Designing a minibinder against a RelE/ParE family toxin

The target was a RelE/ParE family toxin from a type II toxin-antitoxin system of Micromonosporaceae, possibly just one domain of the protein. The site lay near its amino terminus, where a strand with exposed backbone ran beside helices.

The target sequence was: MDIWFGDNETAELCSRAAKLTARWGAAGGMAVGRRLLQIEAAPTVEALLALPGGLRRDATDDTWMINVGNVAVIRFALDDRTSDGAGTVRVLSVSDQPAGRTRR

The starting binder, a helical design of 86 residues, was: SEERREMDELLAELLRMSRSAREELGEAAESFAQLKRALNNFKRNPDSASVVQRAADEAIREHPDNEEIVAIARRAAKLVREIARQ

Structure prediction before any mutation:
């Protein structure tokens, strides 16, 4: 499914490997990039919503969140949904995991 | 318009290159995908021309010997500059 962004800062972050690496290091940046590739490769909303990462919906504003390992959370909305399962992903943010989180 | 049709053609080409390169597992795959993200976002957000330009510059810097990346990155940057000038 195609991706677009809620603002230019998020668009810059997700469109540049150097930005992802600067934010989360080489391994973390690659993990975020790989999750974005998985979102782009999903042929339908159903396939997108089947992705791993603790996918959950915020019914308040009709947005979704998906974890990228212990590194980041991608928050997105679904636009242009059709009856045959097509849609567009609007990435609203890619945020750090909460501070103070313990491993294990 | 002819510029919109040209942008749609570039997006289709970037999609094919991203899918093909992903099967080969390479940094080229990420560069095509990142440029596609920037250009697809510009289609909906015309104020993001500079995002496309910087993504194109990074793609060329990371893969200066990949003629396909260099050619498509230059086409994308030129197109968004022309559209933004209008």
């Amino acid at each position: 499914m195609d991706i677009w962004f809620g603002d230019n800062e998020t668009a810059e972050l997700c469109s540049r490997a150097a930005k992802l690496t600067a934010r989360w290091g080489a391994a973390g940046g690659m993990a975020v990039g790989r999750r974005l590739l998985q979102i782009e490769a999903a042929p339908t909303v159903e396939a997108l919503l089947a992705l791993p990462g603790g996918l959950r919906r915020d019914a308040t504003d009709d947005t979704w969140m998906i974890n990228v390992g212990n590194v980041a959370v991608i928050r997105f909305a679904l636009d242009d949904r059709t009856s045959d399962g097509a849609g567009t992903v609007r990435v609203l943010s890619v945020s750090d995991q909460p501070a103070g989180r313990t491993r294990r | 318009s002819e510029e919109r049709r040209e942008m749609d053609e570039l997006l289709a080409e970037l999609l094919r290159m991203s899918r093909s390169a992903r099967e080969e597992l390479g940094e080229a795959a990420e560069s095509f995908a990142q440029l596609k993200r920037a250009l697809n976002n510009f289609k909906r957000n015309p104020d993001s021309a500079s995002v496309v330009q910087r993504a194109a510059d990074e793609a060329i810097r990371e893969h200066p010997d990949n003629e396909e990346i260099v050619a498509i990155a230059r086409r994308a940057a030129k197109l968004v500059r022309e559209i933004a000038r209008q």

All structures and binding effects described here were computed, not measured, and may be mistaken.

At the start, the binder's second helix laid Gln34, Arg37, Asn40, Asn41 and Arg44 along the site. From its third helix, Arg54 and Glu58 formed salt bridges with target Glu12 and Arg16. Each trial was built on, and compared with, the current lead, meaning the best design up to that point.

The first trial combined Gln34Ile and Asn40Asp, and computed binding went down. Binder Gln34 had hydrogen-bonded to the backbone of target Ala17, whereas isoleucine only rested against target Ser15. Binder Asp40 gave up a hydrogen bond to the backbone of target Ile3 and put a negative charge near target Asp2. Either change could have been costly, and neither was kept.

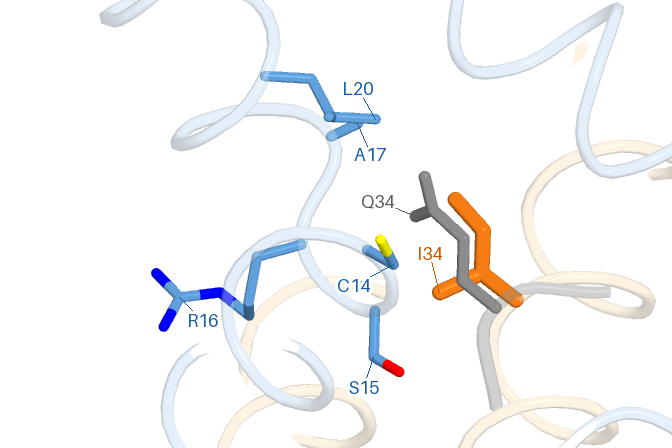
Gln34Ile is shown near target Ser15, Arg16 and Ala17, with the old side chain gray, the new one orange and target residues blue. In every panel, a dashed line is a polar contact in that particular model; the text goes by what most predictions agree on, which may be fewer bonds.

The second trial, Leu15Ser with Asn41Phe and Arg74Lys, was disfavored by the calculation. Binder positions 15 and 74, in the first and fourth helices, had no lasting contact with the target. Phe41 touched target Phe5, Asp7, Asn8 and Ala11 but lacked asparagine's hydrogen bond to the Phe5 backbone, which may have mattered more than the added packing. The starting design stayed.

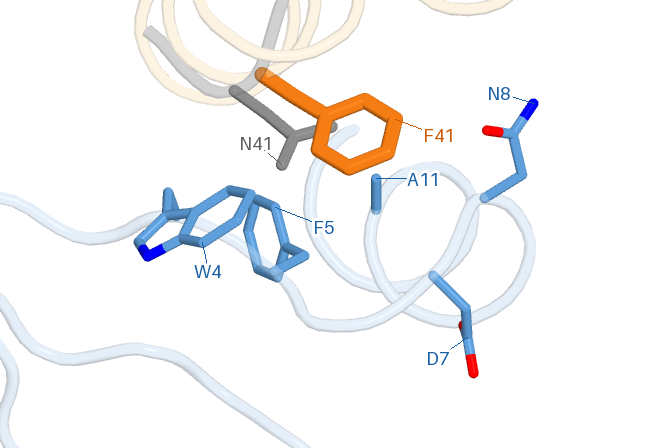
Asn41Phe is shown with target Phe5, Asp7, Asn8 and Ala11.

With Glu30Phe, the third trial, computed binding went up. The glutamate, early in the binder's second helix, had only grazed target Leu37. Phenylalanine settled against target Met30, Gly33, Arg34 and Leu37, a largely nonpolar stretch of helix that probably suited a ring better than a charge. This design became the current lead.

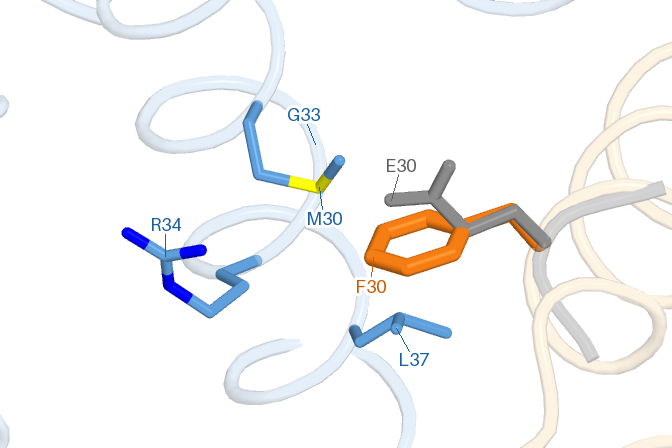
Glu30Phe is shown with target Met30, Gly33, Arg34 and Leu37.

The fourth trial brought Ala33Asn, Asn41Phe and Arg44Met, and the predicted effect was strongly negative. Binder Ala33 had lain at the edge of target Leu37 and Glu40. Asn41 had bonded to the target strand, and Arg44 to target Asp80 and Thr88. Removing those polar links may have hurt, but the variant could not be placed reliably on the target, and it was dropped.

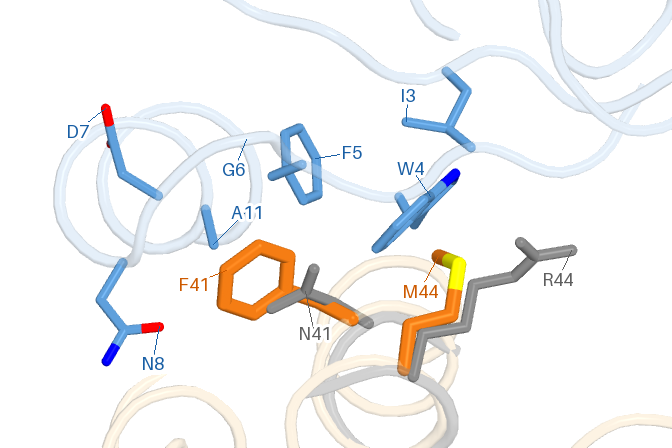
Asn41Phe and Arg44Met are overlaid on the earlier design's pose, near target Trp4, Phe5 and Asn8.

The calculation favored the fifth trial, Ser18Tyr with Arg44His. From the binder's first helix, tyrosine packed against target Leu37, which serine had scarcely reached. His44 stayed against target Trp4 and exchanged arginine's links to target Asp80 and Thr88 for a hydrogen bond to target Asp2. The gain could have come from better nonpolar coverage, the new polar pairing or both, and both changes entered the current lead.

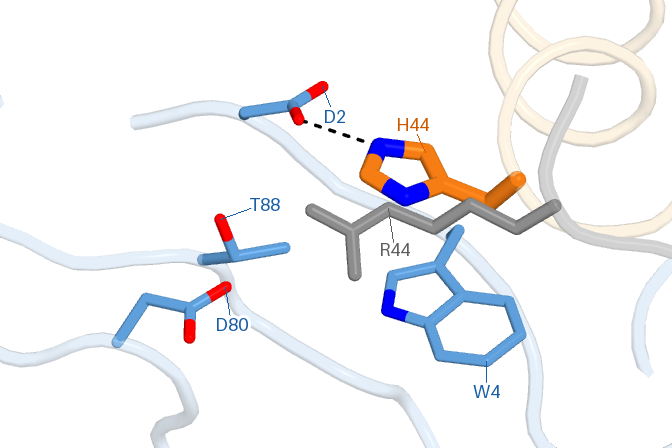
Arg44His is shown with target Asp2, Trp4, Asp80 and Thr88.

Gln34Tyr, the sixth trial, left computed binding about the same. Tyrosine lost glutamine's hydrogen bond to the backbone of target Ala17, but its ring extended to target Leu20 while still touching Ser15 and Ala17. New packing apparently balanced the lost bond, and the current lead stayed as it was.

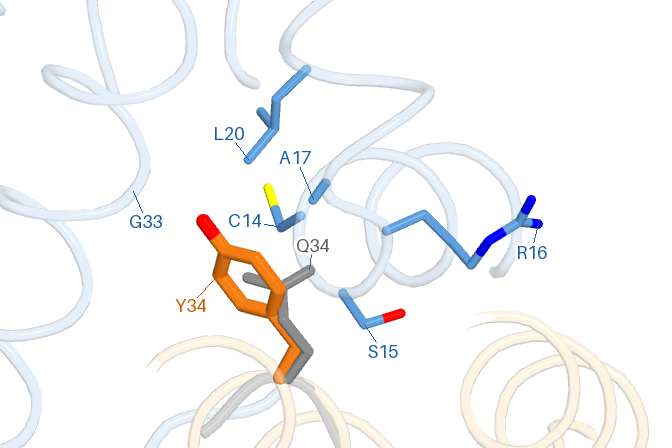
Gln34Tyr is shown with target Ser15, Ala17 and Leu20.

In the seventh trial, Glu3Phe, Phe30Pro and Gln34Ile had a negative predicted effect. Binder position 3 made no stable contact before or after. Proline gave up the contact with target Met30, isoleucine lost the bond to target Ala17, and binder Tyr18 came away from target Leu37. This thinner interface plausibly explained the decline, and the changes were discarded.

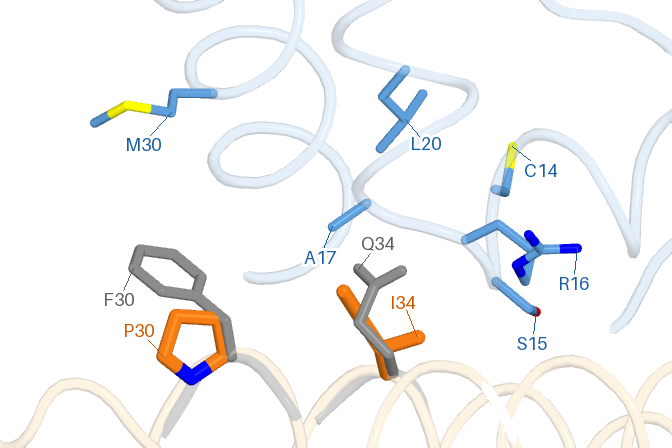
Gln34Ile and Phe30Pro are shown with target Ser15, Ala17 and Met30.

The eighth trial made Asn41Val alone, and computed binding went down sharply. Binder Asn41 had nestled against target Trp4 and Phe5 while hydrogen-bonding to the Phe5 backbone. With valine, no dependable complex emerged. Its side chain cannot make that bond, and its branching close to the backbone suits helices poorly, so both may have contributed. Asparagine stayed.

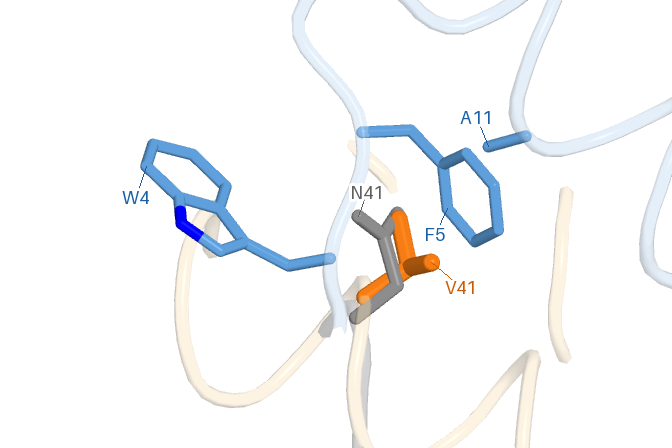
Asn41Val is overlaid on the earlier design's pose, near target Trp4, Phe5 and Ala11.

Gln34Trp, Ala38Leu and Asn41Trp, the ninth trial, were heavily disfavored by the calculation. Binder Gln34 and Asn41 had both bonded to target backbone, and Ala38 had just brushed target Ser15. Larger side chains may have crowded this face of the helix, although the binding arrangement was too uncertain to tell. None was carried forward.

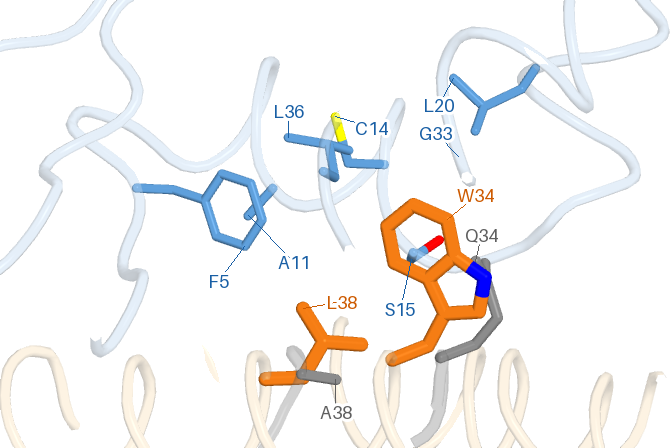
Gln34Trp and Ala38Leu are shown with target Cys14, Ser15 and Leu20.

For the tenth trial, Arg37Tyr with Ser48His and Ala55Trp, the predicted effect was large and negative. Binder Arg37 had paired with target Glu40 and bonded to the backbone of target Cys14. Ser48, in a binder loop, had lightly touched target Asn8, and Ala55, in the third helix, had skimmed target Ser15 and Arg16. Without a trustworthy model of the variant, the cause remained open, and the current lead stood.

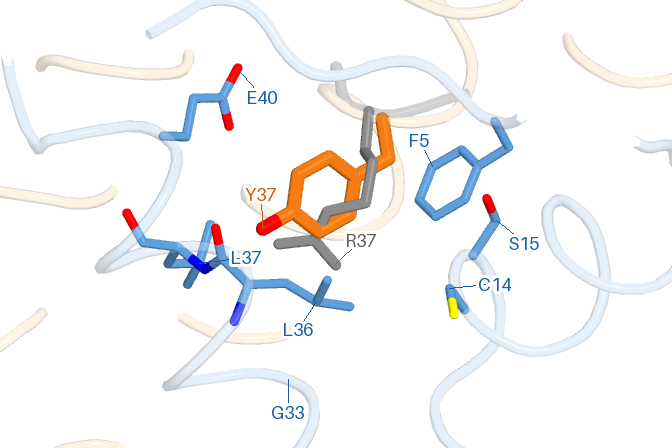
Arg37Tyr is shown with target Phe5, Cys14, Leu36 and Glu40.

The eleventh trial joined Gln34Tyr, Arg37Phe and Asn40Ser, and computed binding went up. Binder Phe37 surrendered arginine's salt bridge and hydrogen bond but lay among target Ile3, Phe5, Gly33, Leu36, Leu37 and Glu40, a mostly nonpolar surface between strand and helix. Ser40 preserved the bond to the backbone of target Ile3, and Tyr34 again reached target Leu20. Binder Glu27 and Ala33 also gained packing against target Met30 and Leu37, respectively. Since Gln34Tyr alone had been neutral, burial of Phe37 was a plausible contributor, though it was not tested separately. All three changes passed into the current lead.

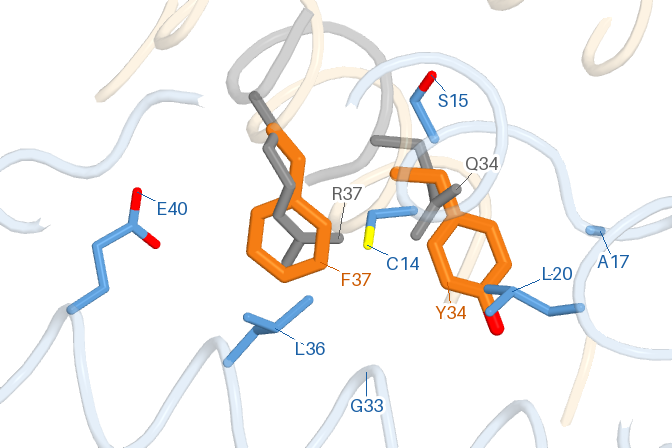
Arg37Phe and Gln34Tyr are shown with target Ser15, Leu20, Gly33, Leu36 and Glu40.

Arg54Glu and Glu58Ile, in the twelfth trial, sent computed binding far down. Binder Arg54 had paired with target Glu12, while Glu58 had paired with target Arg16 and bonded to the backbone of Ala17 and Ala18. The variant had no convincing placement, probably because one charge was reversed and the other removed, and it was set aside.

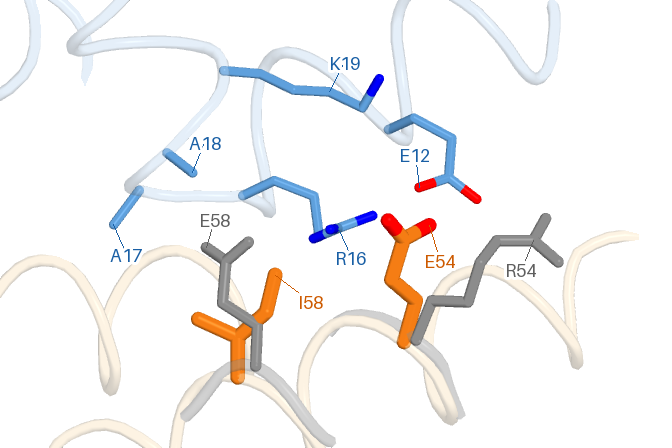
Glu58Ile and Arg54Glu are overlaid on the earlier design's pose, near target Glu12, Arg16, Ala17 and Ala18.

The thirteenth trial, Ala55Glu, was strongly disfavored by the calculation. Binder Ala55 had made only glancing contact with target Ser15 and Arg16, and the variant gave no reliable contacts to explain the loss. Together with the earlier variant containing Ala55Trp, it suggested that there was little room here. Alanine was retained.

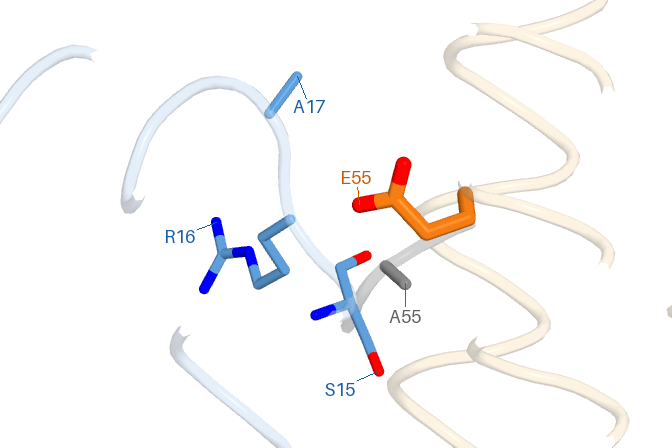
Ala55Glu is shown with target Ser15, Arg16 and Ala17.

With Asn41Ile in the fourteenth trial, the predicted effect was severely negative. Like valine, isoleucine could not supply the hydrogen bond to the backbone of target Phe5, and the binder's position became uncertain. This strengthened the inference that the amide served as an anchor, and it remained in the current lead.

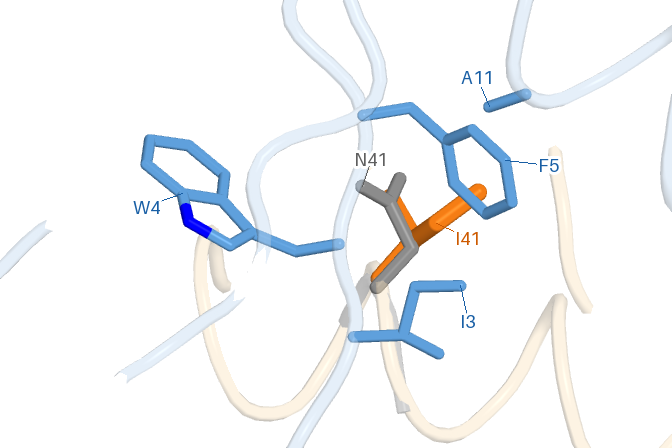
Asn41Ile is overlaid on the earlier design's pose, near target Trp4, Phe5 and Ala11.

The fifteenth trial paired His44Trp with Glu58Trp, and computed binding went down steeply. Binder His44 had engaged target Asp2 and Trp4, and Glu58 had held target Arg16 and the adjoining backbone. Bulky rings may have disrupted either spot, but no credible complex was available to distinguish them. Neither change was kept.

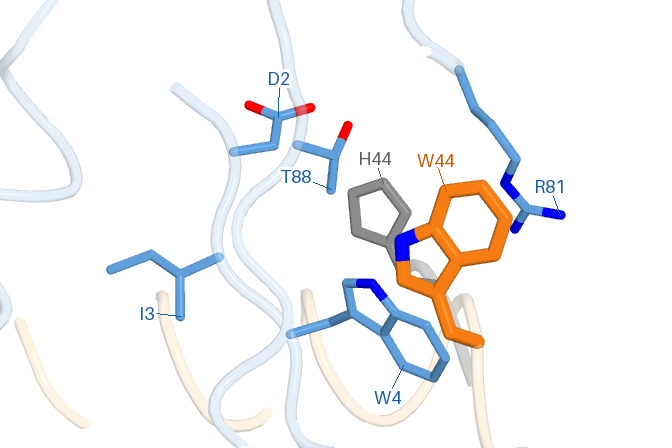
His44Trp is shown with target Asp2, Trp4 and Thr88.

Tyr34Ile, the sixteenth trial, was disfavored by the calculation by a wide margin. Isoleucine touched target Ser15, Arg16 and Ala17 but fell short of Leu20. Binder Phe30 shifted from target Gly33 and Arg34 toward Ala17, Leu20 and Gly29, and binder Glu27 left target Met30. Isoleucine probably suffered from offering neither tyrosine's reach nor glutamine's hydrogen bond, and tyrosine stayed.

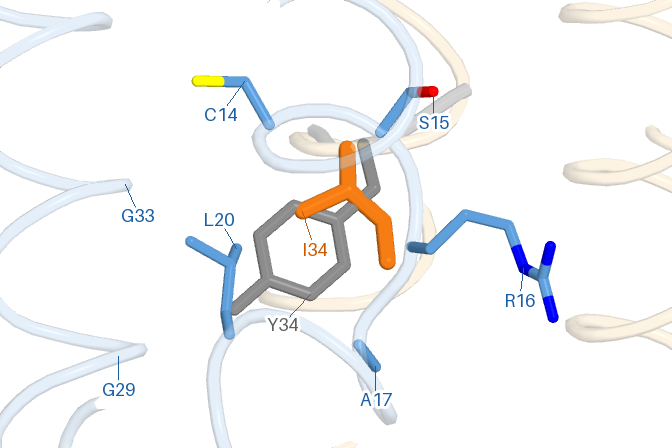
Tyr34Ile is shown with target Ser15, Arg16, Ala17 and Leu20.

The best design overall came from the eleventh trial. It carried Ser18Tyr, Glu30Phe, Gln34Tyr, Arg37Phe, Asn40Ser and Arg44His, with a confidently modelled interface and computed binding far above that of the start.

Its sequence was: SEERREMDELLAELLRMYRSAREELGEAAFSFAYLKFALSNFKHNPDSASVVQRAADEAIREHPDNEEIVAIARRAAKLVREIARQ

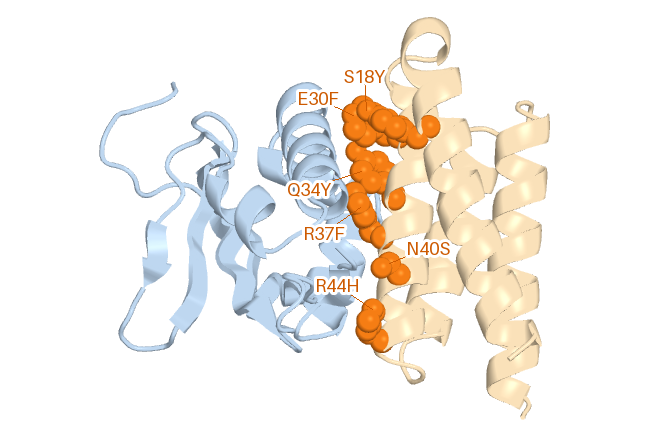
The final complex is shown with the target pale blue, the binder pale orange and the side chains that differ from the start as orange spheres.

Against this target, the predictions favored aromatic side chains over the nonpolar surface: binder Phe30 against target Met30 and Gly33, Tyr34 reaching target Leu20, Phe37 beside target Phe5 and Leu36, and Tyr18 on target Leu37. Only Phe30 showed a gain when introduced alone. Along the target strand they favored hydrogen-bonding side chains, above all binder Asn41, accompanied by Ser40 and His44. On the binder's third helix they favored keeping Arg54 and Glu58 opposite target Glu12 and Arg16.

The predictions argued against nonpolar replacements for binder Asn41, isoleucine at position 34, larger residues in place of Ala55, and stripping away the third helix's salt bridges. The favored binder added aromatic packing while keeping its hydrogen bonds to the exposed backbone of the target strand.